The target was an archaeal MIP18 family-like domain-containing protein.

Target sequence: MKPRHYQALSRRVVRMLNGWKDPHNEVAYTATKAMTAVEIGQDGHIEMTIQPARPHCPCCLLDLRSLHQKTASIKGVTNVTITVTGVPASERWTREVNG

Starting minibinder sequence: SPLDLDRIDFDAVERRIKESEDPEALRRLLGEVEALIEEHRELAERAVREGNLVRRAIRALFAYSLVYDIAVALGDPAAHERAIDDRERIVRLQ

Predicted starting complex, target first:
Amino acid sequence: MKPRHYQALSRRVVRMLNGWKDPHNEVAYTATKAMTAVEIGQDGHIEMTIQPARPHCPCCLLDLRSLHQKTASIKGVTNVTITVTGVPASERWTREVNG
Amino acid sequence: SPLDLDRIDFDAVERRIKESEDPEALRRLLGEVEALIEEHRELAERAVREGNLVRRAIRALFAYSLVYDIAVALGDPAAHERAIDDRERIVRLQ
Repeated sequence: MKPRHYQALSRRVVRMLNGWKDPHNEVAYTATKAMTAVEIGQDGHIEMTIQPARPHCPCCLLDLRSLHQKTASIKGVTNVTITVTGVPASERWTREVNG
Repeated sequence: SPLDLDRIDFDAVERRIKESEDPEALRRLLGEVEALIEEHRELAERAVREGNLVRRAIRALFAYSLVYDIAVALGDPAAHERAIDDRERIVRLQ
């Protein structure tokens, strides 16, 4: 990807993430310890690792599914992978968030 | 349910569960939370099905995490599996 396009992609992704609030406390995941990793790939692959504040609440997992869809809709994003940690059956939940 | 969805303090109840040393009290609380879930089941399921997580529906969904917390506190594997199954069932409505 050209450097100008990558910088524009990164700005769009960061702006969206900084505005995406956890439904439990109305605080962005990036403003808490819940967002433990973010990678914006040169190929437009976005990777995120999230430990939700209430990992056993269904609305946390539903919110992350919505976050996946929203991130995938951003111009220049080619693929999105969200890894969910700190929940029972975390591998199954990670698959469902990304599916 | 004797619990009131609009007044319940989920953080306070979570602390009660974690600090409790009384399994019978935890069993009674489990029944109360399960009744709260059933009382507001249509609200929660409609919100998930329609993708419209209004504030009251979010609070109804919080109750599912309390069932999980109680099952862990009791060390009851059957209750733990039910809590996981219930969470997966409601998420799949979307």

All structures and binding outcomes here were predicted by computation, and none was measured.

## Candidate 1: F62→R

With F62→R in helix 3, the binder was predicted to form its complex with the target more readily. The phenylalanine had rested against target H24, C57 and C59. The arginine kept the first two and exchanged C59 for target R54. That brought like charges together, so the contacts did not readily explain the gain. This candidate became the template, the best design so far and the base for further replacements.

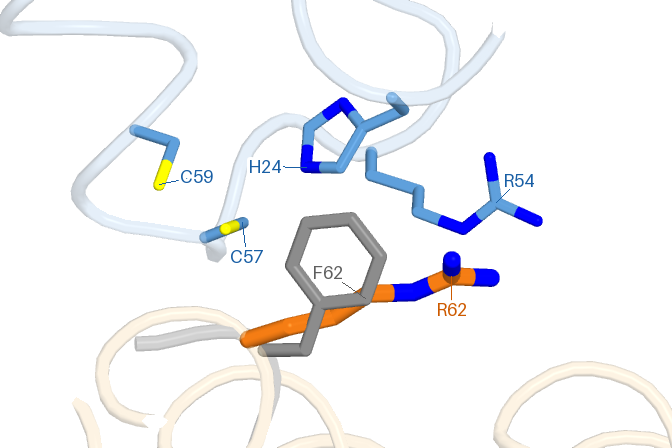
F62→R beside target H24, R54, C57 and C59, with the old side chain gray, the new one orange and target residues blue. Throughout, dashed lines are the polar contacts of just the one model drawn; a bond that most other predictions lack is treated as absent in the text.

## Candidate 2: E14→W, R87→I, E88→Y, V91→N

Following E14→W, R87→I, E88→Y and V91→N, predicted binding was reduced. In the template, binder E14, R87 and E88 had formed salt bridges with target R54, E96 and R92, respectively, while binder V91 lay against target P58, L61 and L62. The candidate could not be placed reliably on the target. Removing those charges and putting an amide on a nonpolar patch were both plausible costs, and the template was kept.

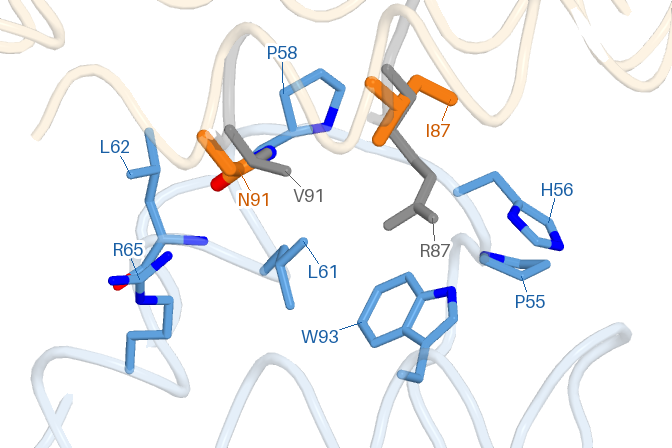
V91→N and R87→I near target H56, P58, L61, L62 and W93.

## Candidate 3: R62→L, S65→E, Y68→F, R87→P

Once R62→L, S65→E, Y68→F and R87→P were introduced, the modelled interaction weakened sharply. All four original residues had touched the target stretch from R54 to P58, with binder S65 against target C57 and binder Y68 against target H56. No dependable complex emerged. Proline may have disrupted helix 4, and glutamate may have crowded the serine's site. The set was dropped.

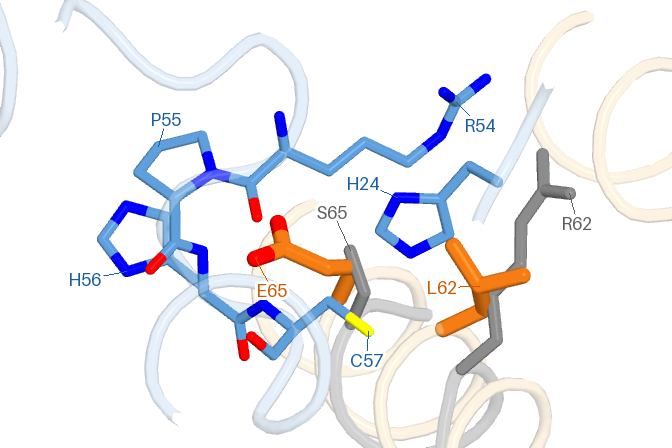
R62→L and S65→E, laid onto the template's pose, near target H24, R54, H56 and C57.

## Candidate 4: L53→Y, R87→T, E88→D, V91→M

Grafting L53→Y, R87→T, E88→D and V91→M onto the template left its predicted grip about unchanged. Binder Y53 met target L62 more fully than the leucine had. Binder T87 gave up the salt bridge to target E96, but hydrogen-bonded to the backbone of target H56 and reached target W93. Binder M91 lost target P58 while adding packing against target R65 and W93. Binder D88 preserved the bridge to target R92, joined by binder E81 and D85. The gains and losses apparently balanced, and the template stayed.

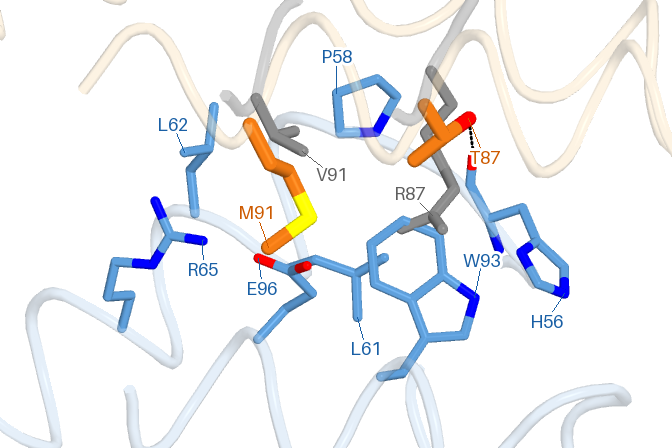
V91→M and R87→T among target H56, P58, L62, R65, W93 and E96.

## Candidate 5: R62→V

The R62→V variant was expected to bind about as well as the template. Valine touched only target R54, losing target H24 and C57 but also relieving the like-charge pairing. This suggested that the earlier gain owed more to removing phenylalanine than to any special property of arginine. The template retained R62.

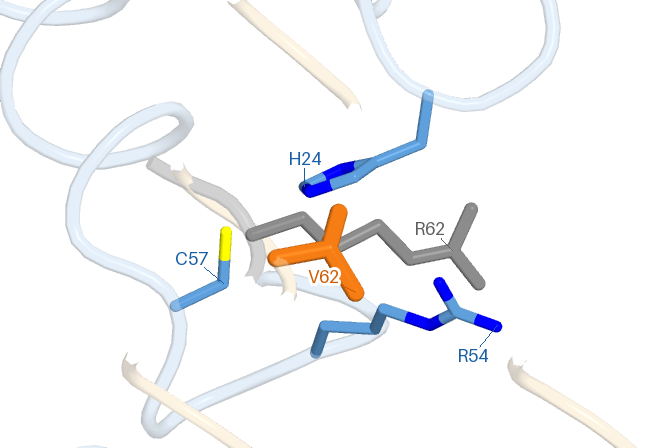
R62→V beside target H24, R54 and C57.

## Candidate 6: P2→G, R62→F, Y64→H, I84→M

For P2→G, R62→F, Y64→H and I84→M, the computed result was a loss of binding relative to the template. Binder P2 and I84 had made no consistent target contact, whereas binder Y64 had leaned on target P58. The new arrangement was too uncertain to read. The loss agreed with the earlier disadvantage of phenylalanine at binder position 62, although the other replacements could have contributed. None was adopted here.

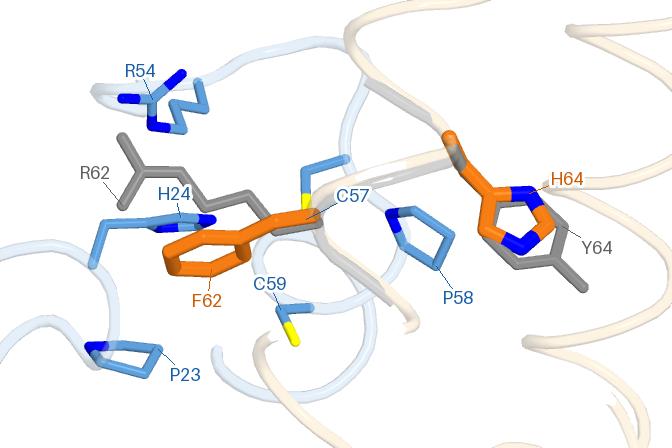
R62→F and Y64→H near target H24, R54, C57, P58 and C59.

## Candidate 7: L53→W

With L53→W, the complex was predicted to form less readily. The leucine, in a binder loop, had only grazed target L62, and the tryptophan variant gave no trustworthy binding geometry. Tyrosine had been tolerated here alongside other replacements, so the difficulty may have been the greater bulk or different shape of the indole ring. The leucine stayed.

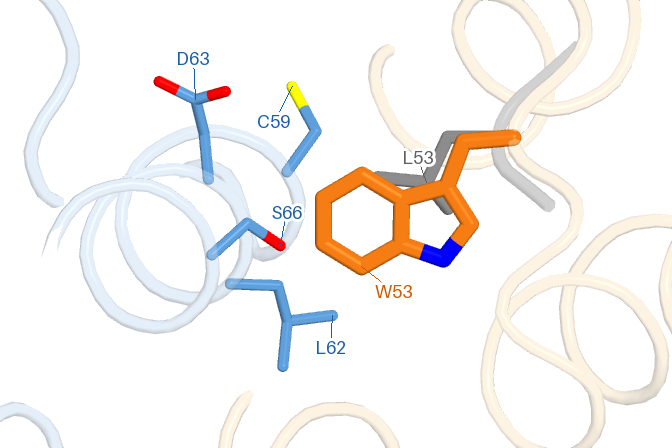
L53→W near target C59, L62, D63 and S66.

## Candidate 8: R87→L

Following R87→L in helix 4, predicted binding was essentially unaltered. Leucine kept the contacts with target H56 and P58, and traded the salt bridge to target E96 for packing against target W93. Elsewhere, binder S65 and D69 engaged target H56, and binder E81 paired with target R92. The charge at position 87 thus seemed dispensable, but leucine alone offered no advantage and was not adopted.

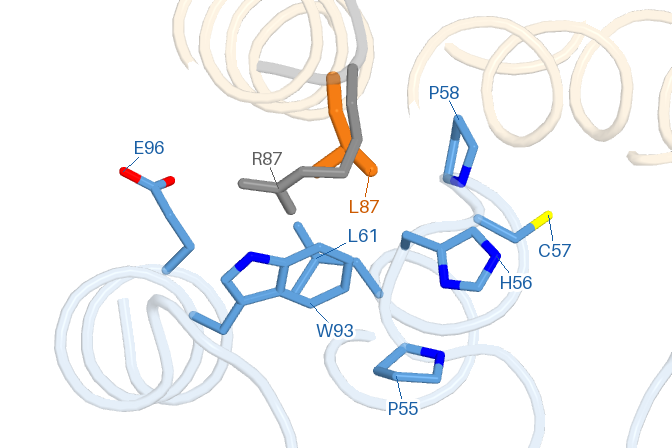
R87→L among target H56, P58, W93 and E96.

## Candidate 9: E14→W, L53→V, I58→Y, E88→L

Once E14→W, L53→V, I58→Y and E88→L were introduced, the computed interaction weakened. The binder lost the glutamates that had paired with target R54 and R92, and a larger ring replaced its I58, which had lain against target P23 and C59. With no reliable model of the new contacts, poorer charge matching was only a possible explanation. The template was unchanged.

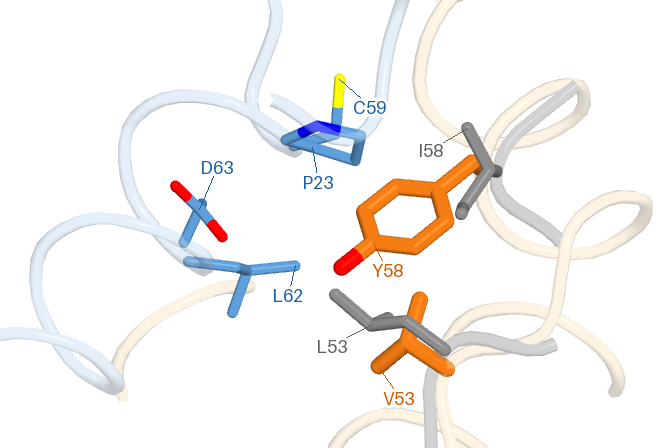
I58→Y and L53→V near target P23, C59, L62 and D63.

## Candidate 10: E14→R, L61→N, Y68→F, R87→K

Grafting E14→R, L61→N, Y68→F and R87→K onto the template greatly loosened its predicted grip, and the binder's placement became uncertain. Binder E14 had attracted target R54, which arginine would tend to repel. Binder L61 had covered target P58 and C59, a role poorly suited to polar asparagine. The other two replacements, both beside target H56, were chemically milder, but their effects could not be separated. All four were discarded.

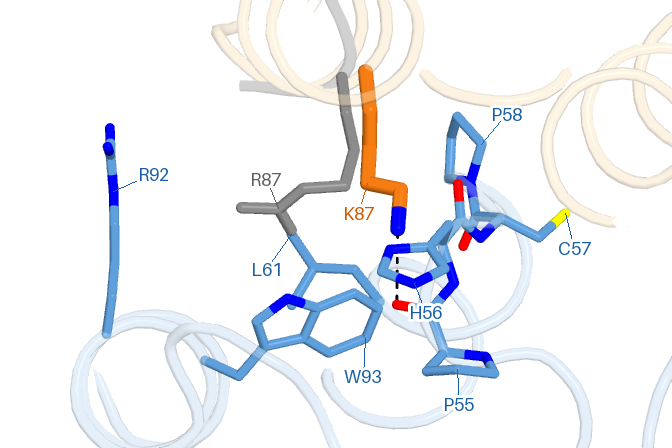
R87→K near target H56, P58, R92 and W93.

## Candidate 11: R16→A

The R16→A variant bound about equally well in the prediction. Neither side chain at this helix 1 position made lasting contact with the target, which fitted the neutral result. A hydrogen bond appeared between binder Q94 and target R65 without evident benefit, and the template kept R16.

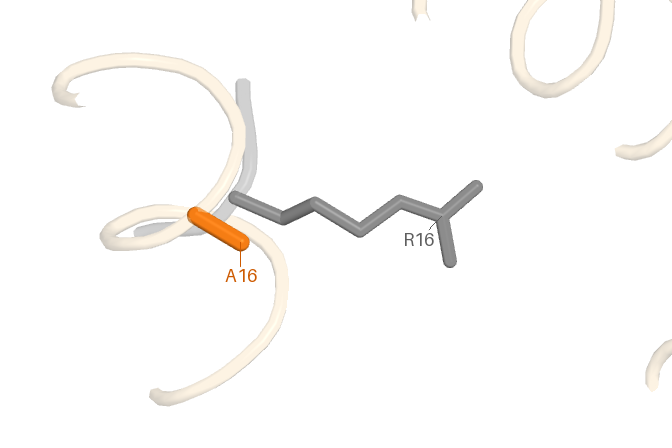
R16→A on the binder, with no target residue close enough to draw.

## Candidate 12: N52→K, I58→K, I84→T, R87→I

For N52→K, I58→K, I84→T and R87→I, the result was a large gain in predicted binding, and this candidate became the template. Binder K58 left target P23, stayed against target C59 and formed a salt bridge with target E26. Binder T84 met target R92 and W93, where isoleucine had made no steady contact. Binder I87 retained target H56 and P58 and exchanged the bridge to target E96 for contact with target W93. Binder position 52 remained off the interface.

Other pairings appeared too: binder D69 with target H56, binder D85 with target R92, and binder R92 with target E96. Helix 4 may have settled more snugly over the tryptophan while another arginine took over the lost bridge, but no single replacement could be credited.

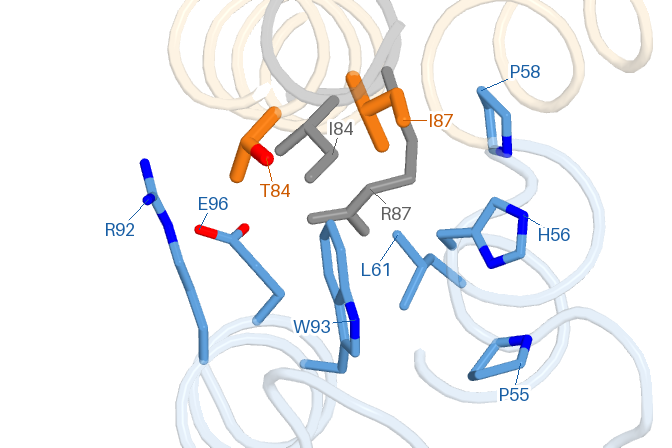
R87→I and I84→T among target H56, P58, R92, W93 and E96.

## Candidate 13: R62→W, S65→V, T84→W, E88→M

With R62→W, S65→V, T84→W and E88→M, the complex was expected to form less readily. Binder W62 lost target C57, and binder M88 reached target L61 but forfeited the salt bridge to target R92. Binder V65 and W84 kept their predecessors' partners. However, binder I87 separated from target W93, and binder D69 lost its hydrogen bond to target H56. The added bulk may have disturbed the neighboring fit, and the set was not kept.

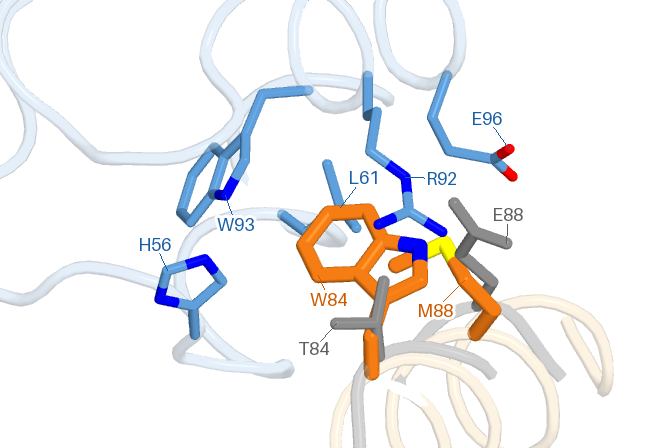
E88→M and T84→W near target H56, L61, R92, W93 and E96.

## Candidate 14: E88→R

Following E88→R, modelled binding was much the same. The glutamate had bridged to target R92 while lying near the like-charged target E96. Arginine paired with target E96 instead, and binder D85 also lost its bridge to target R92. Sitting between opposite charges, this position apparently accepted either sign. The template retained E88.

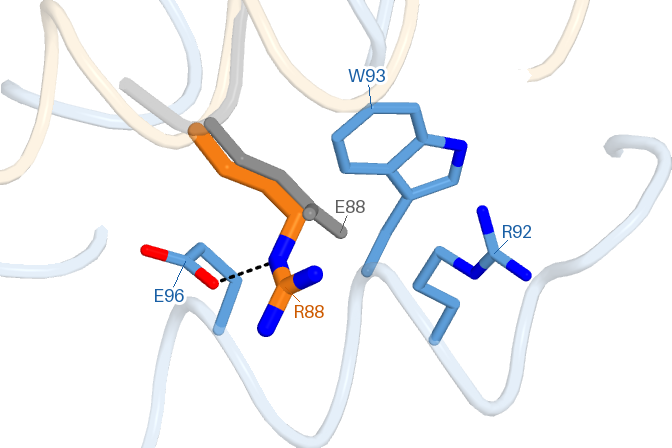
E88→R beside target R92, W93 and E96.

## Candidate 15: P2→G, E14→R, D69→H, T84→I

Once P2→G, E14→R, D69→H and T84→I were introduced, the predicted interaction weakened. Binder position 14 lost its salt bridge to target R54, and position 69 its hydrogen bond to target H56, although binder Y68 gained one to that histidine. Binder I84 still touched target R92 and W93, so that packing did not require threonine, and binder position 2 stayed out of contact. The lost acidic partners offered the most visible explanation, though neither was tested alone. The template stood.

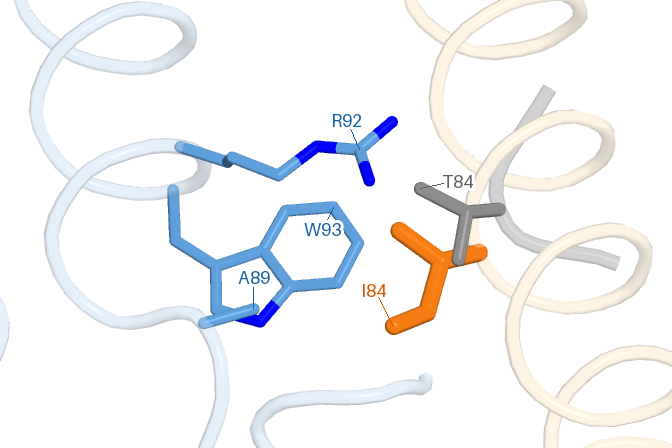
T84→I beside target A89, R92 and W93.

## Candidate 16: R62→Q, S65→R, I87→L, V91→F

Grafting R62→Q, S65→R, I87→L and V91→F onto the template severely loosened its modelled grip. Binder Q62 only brushed target H24 and C57, while the new arginine at binder position 65 approached the positive target R54. Binder L87 lost target H56. Binder F91 reached target W93 and E96 but left target P58, as did binder I90. Larger side chains may have displaced the binder from this part of the target, and new contacts from binder Q94 to target R65 and S66 did not compensate. The candidate was set aside.

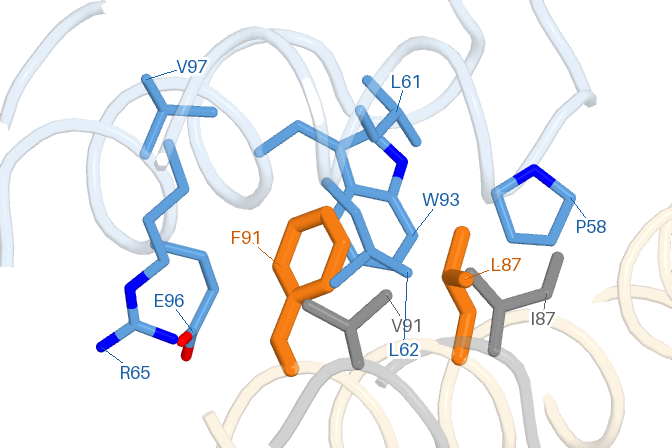
V91→F and I87→L among target P58, L61, L62, W93 and E96.

## Candidate 17: P2→G, H40→F, Y64→R, H80→E

The variant carrying P2→G, H40→F, Y64→R and H80→E was predicted to bind better and became the template. Binder R64 lay against target P58 as the tyrosine had, and the other three positions had no steady target contact before or after. Binder S65 gained a hydrogen bond to the backbone of target H56, and binder T84 also bonded to that histidine, while binder D69 released it. Binder R62 and S65 both left target C57. The benefit may have been indirect, since the replaced residues' own contacts did not explain it.

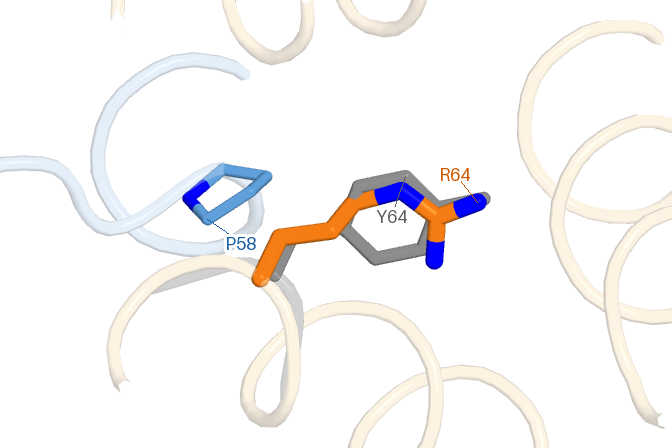
Y64→R beside target P58.

## The resulting design and the target's preferences

Candidate 17 was the best design overall, with far better predicted binding than the start. It carried P2→G, H40→F, N52→K, I58→K, F62→R, Y64→R, H80→E, I84→T and R87→I, and its interface was modelled with confidence.

Final sequence: SGLDLDRIDFDAVERRIKESEDPEALRRLLGEVEALIEEFRELAERAVREGKLVRRAKRALRARSLVYDIAVALGDPAAEERATDDIERIVRLQ

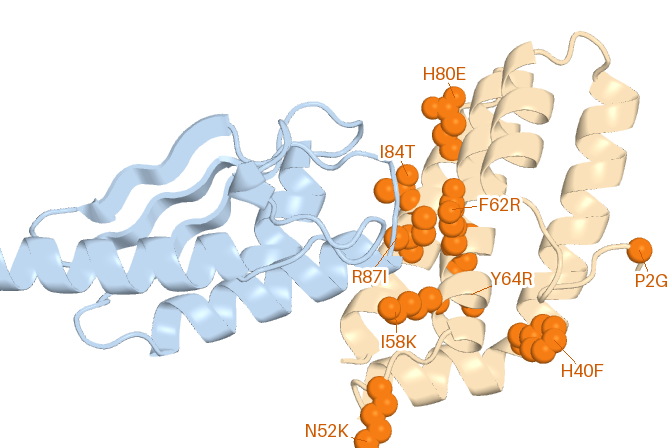
The whole final complex, with the target pale blue, the binder pale orange and side chains that differ from the start shown as orange spheres.

The predictions favored a binder whose helices 3 and 4 covered target H56, P58, C59, L62 and W93. Medium-sized aliphatic side chains at binder positions 61, 87 and 91 formed the center of that contact, with binder V48 and L53 also meeting target L62. Small hydroxyl side chains at binder positions 65 and 84 hydrogen-bonded to target H56, beside the ring of binder Y68. Binder K58 and R64 lay against target C59 and P58, respectively, although the lysine's bridge to target E26 was absent from the final model.

Around this center, the favored designs matched the target's charges. Binder D11 and E14 faced target R54, binder E81, D85 and E88 faced target R92, and binder R92 faced target E96. Single replacements indicated room for valine at binder position 62, leucine at 87 and arginine at 88, each in the template where it was tried.

The clearest things to avoid were phenylalanine at binder position 62 and tryptophan at 53. More tentatively, because they came only in combinations, the predictions disfavored losing the acid at binder position 14, asparagine at 61 or 91, large charged residues at 65, bulky aromatics at 84 or 91, and proline within helix 4.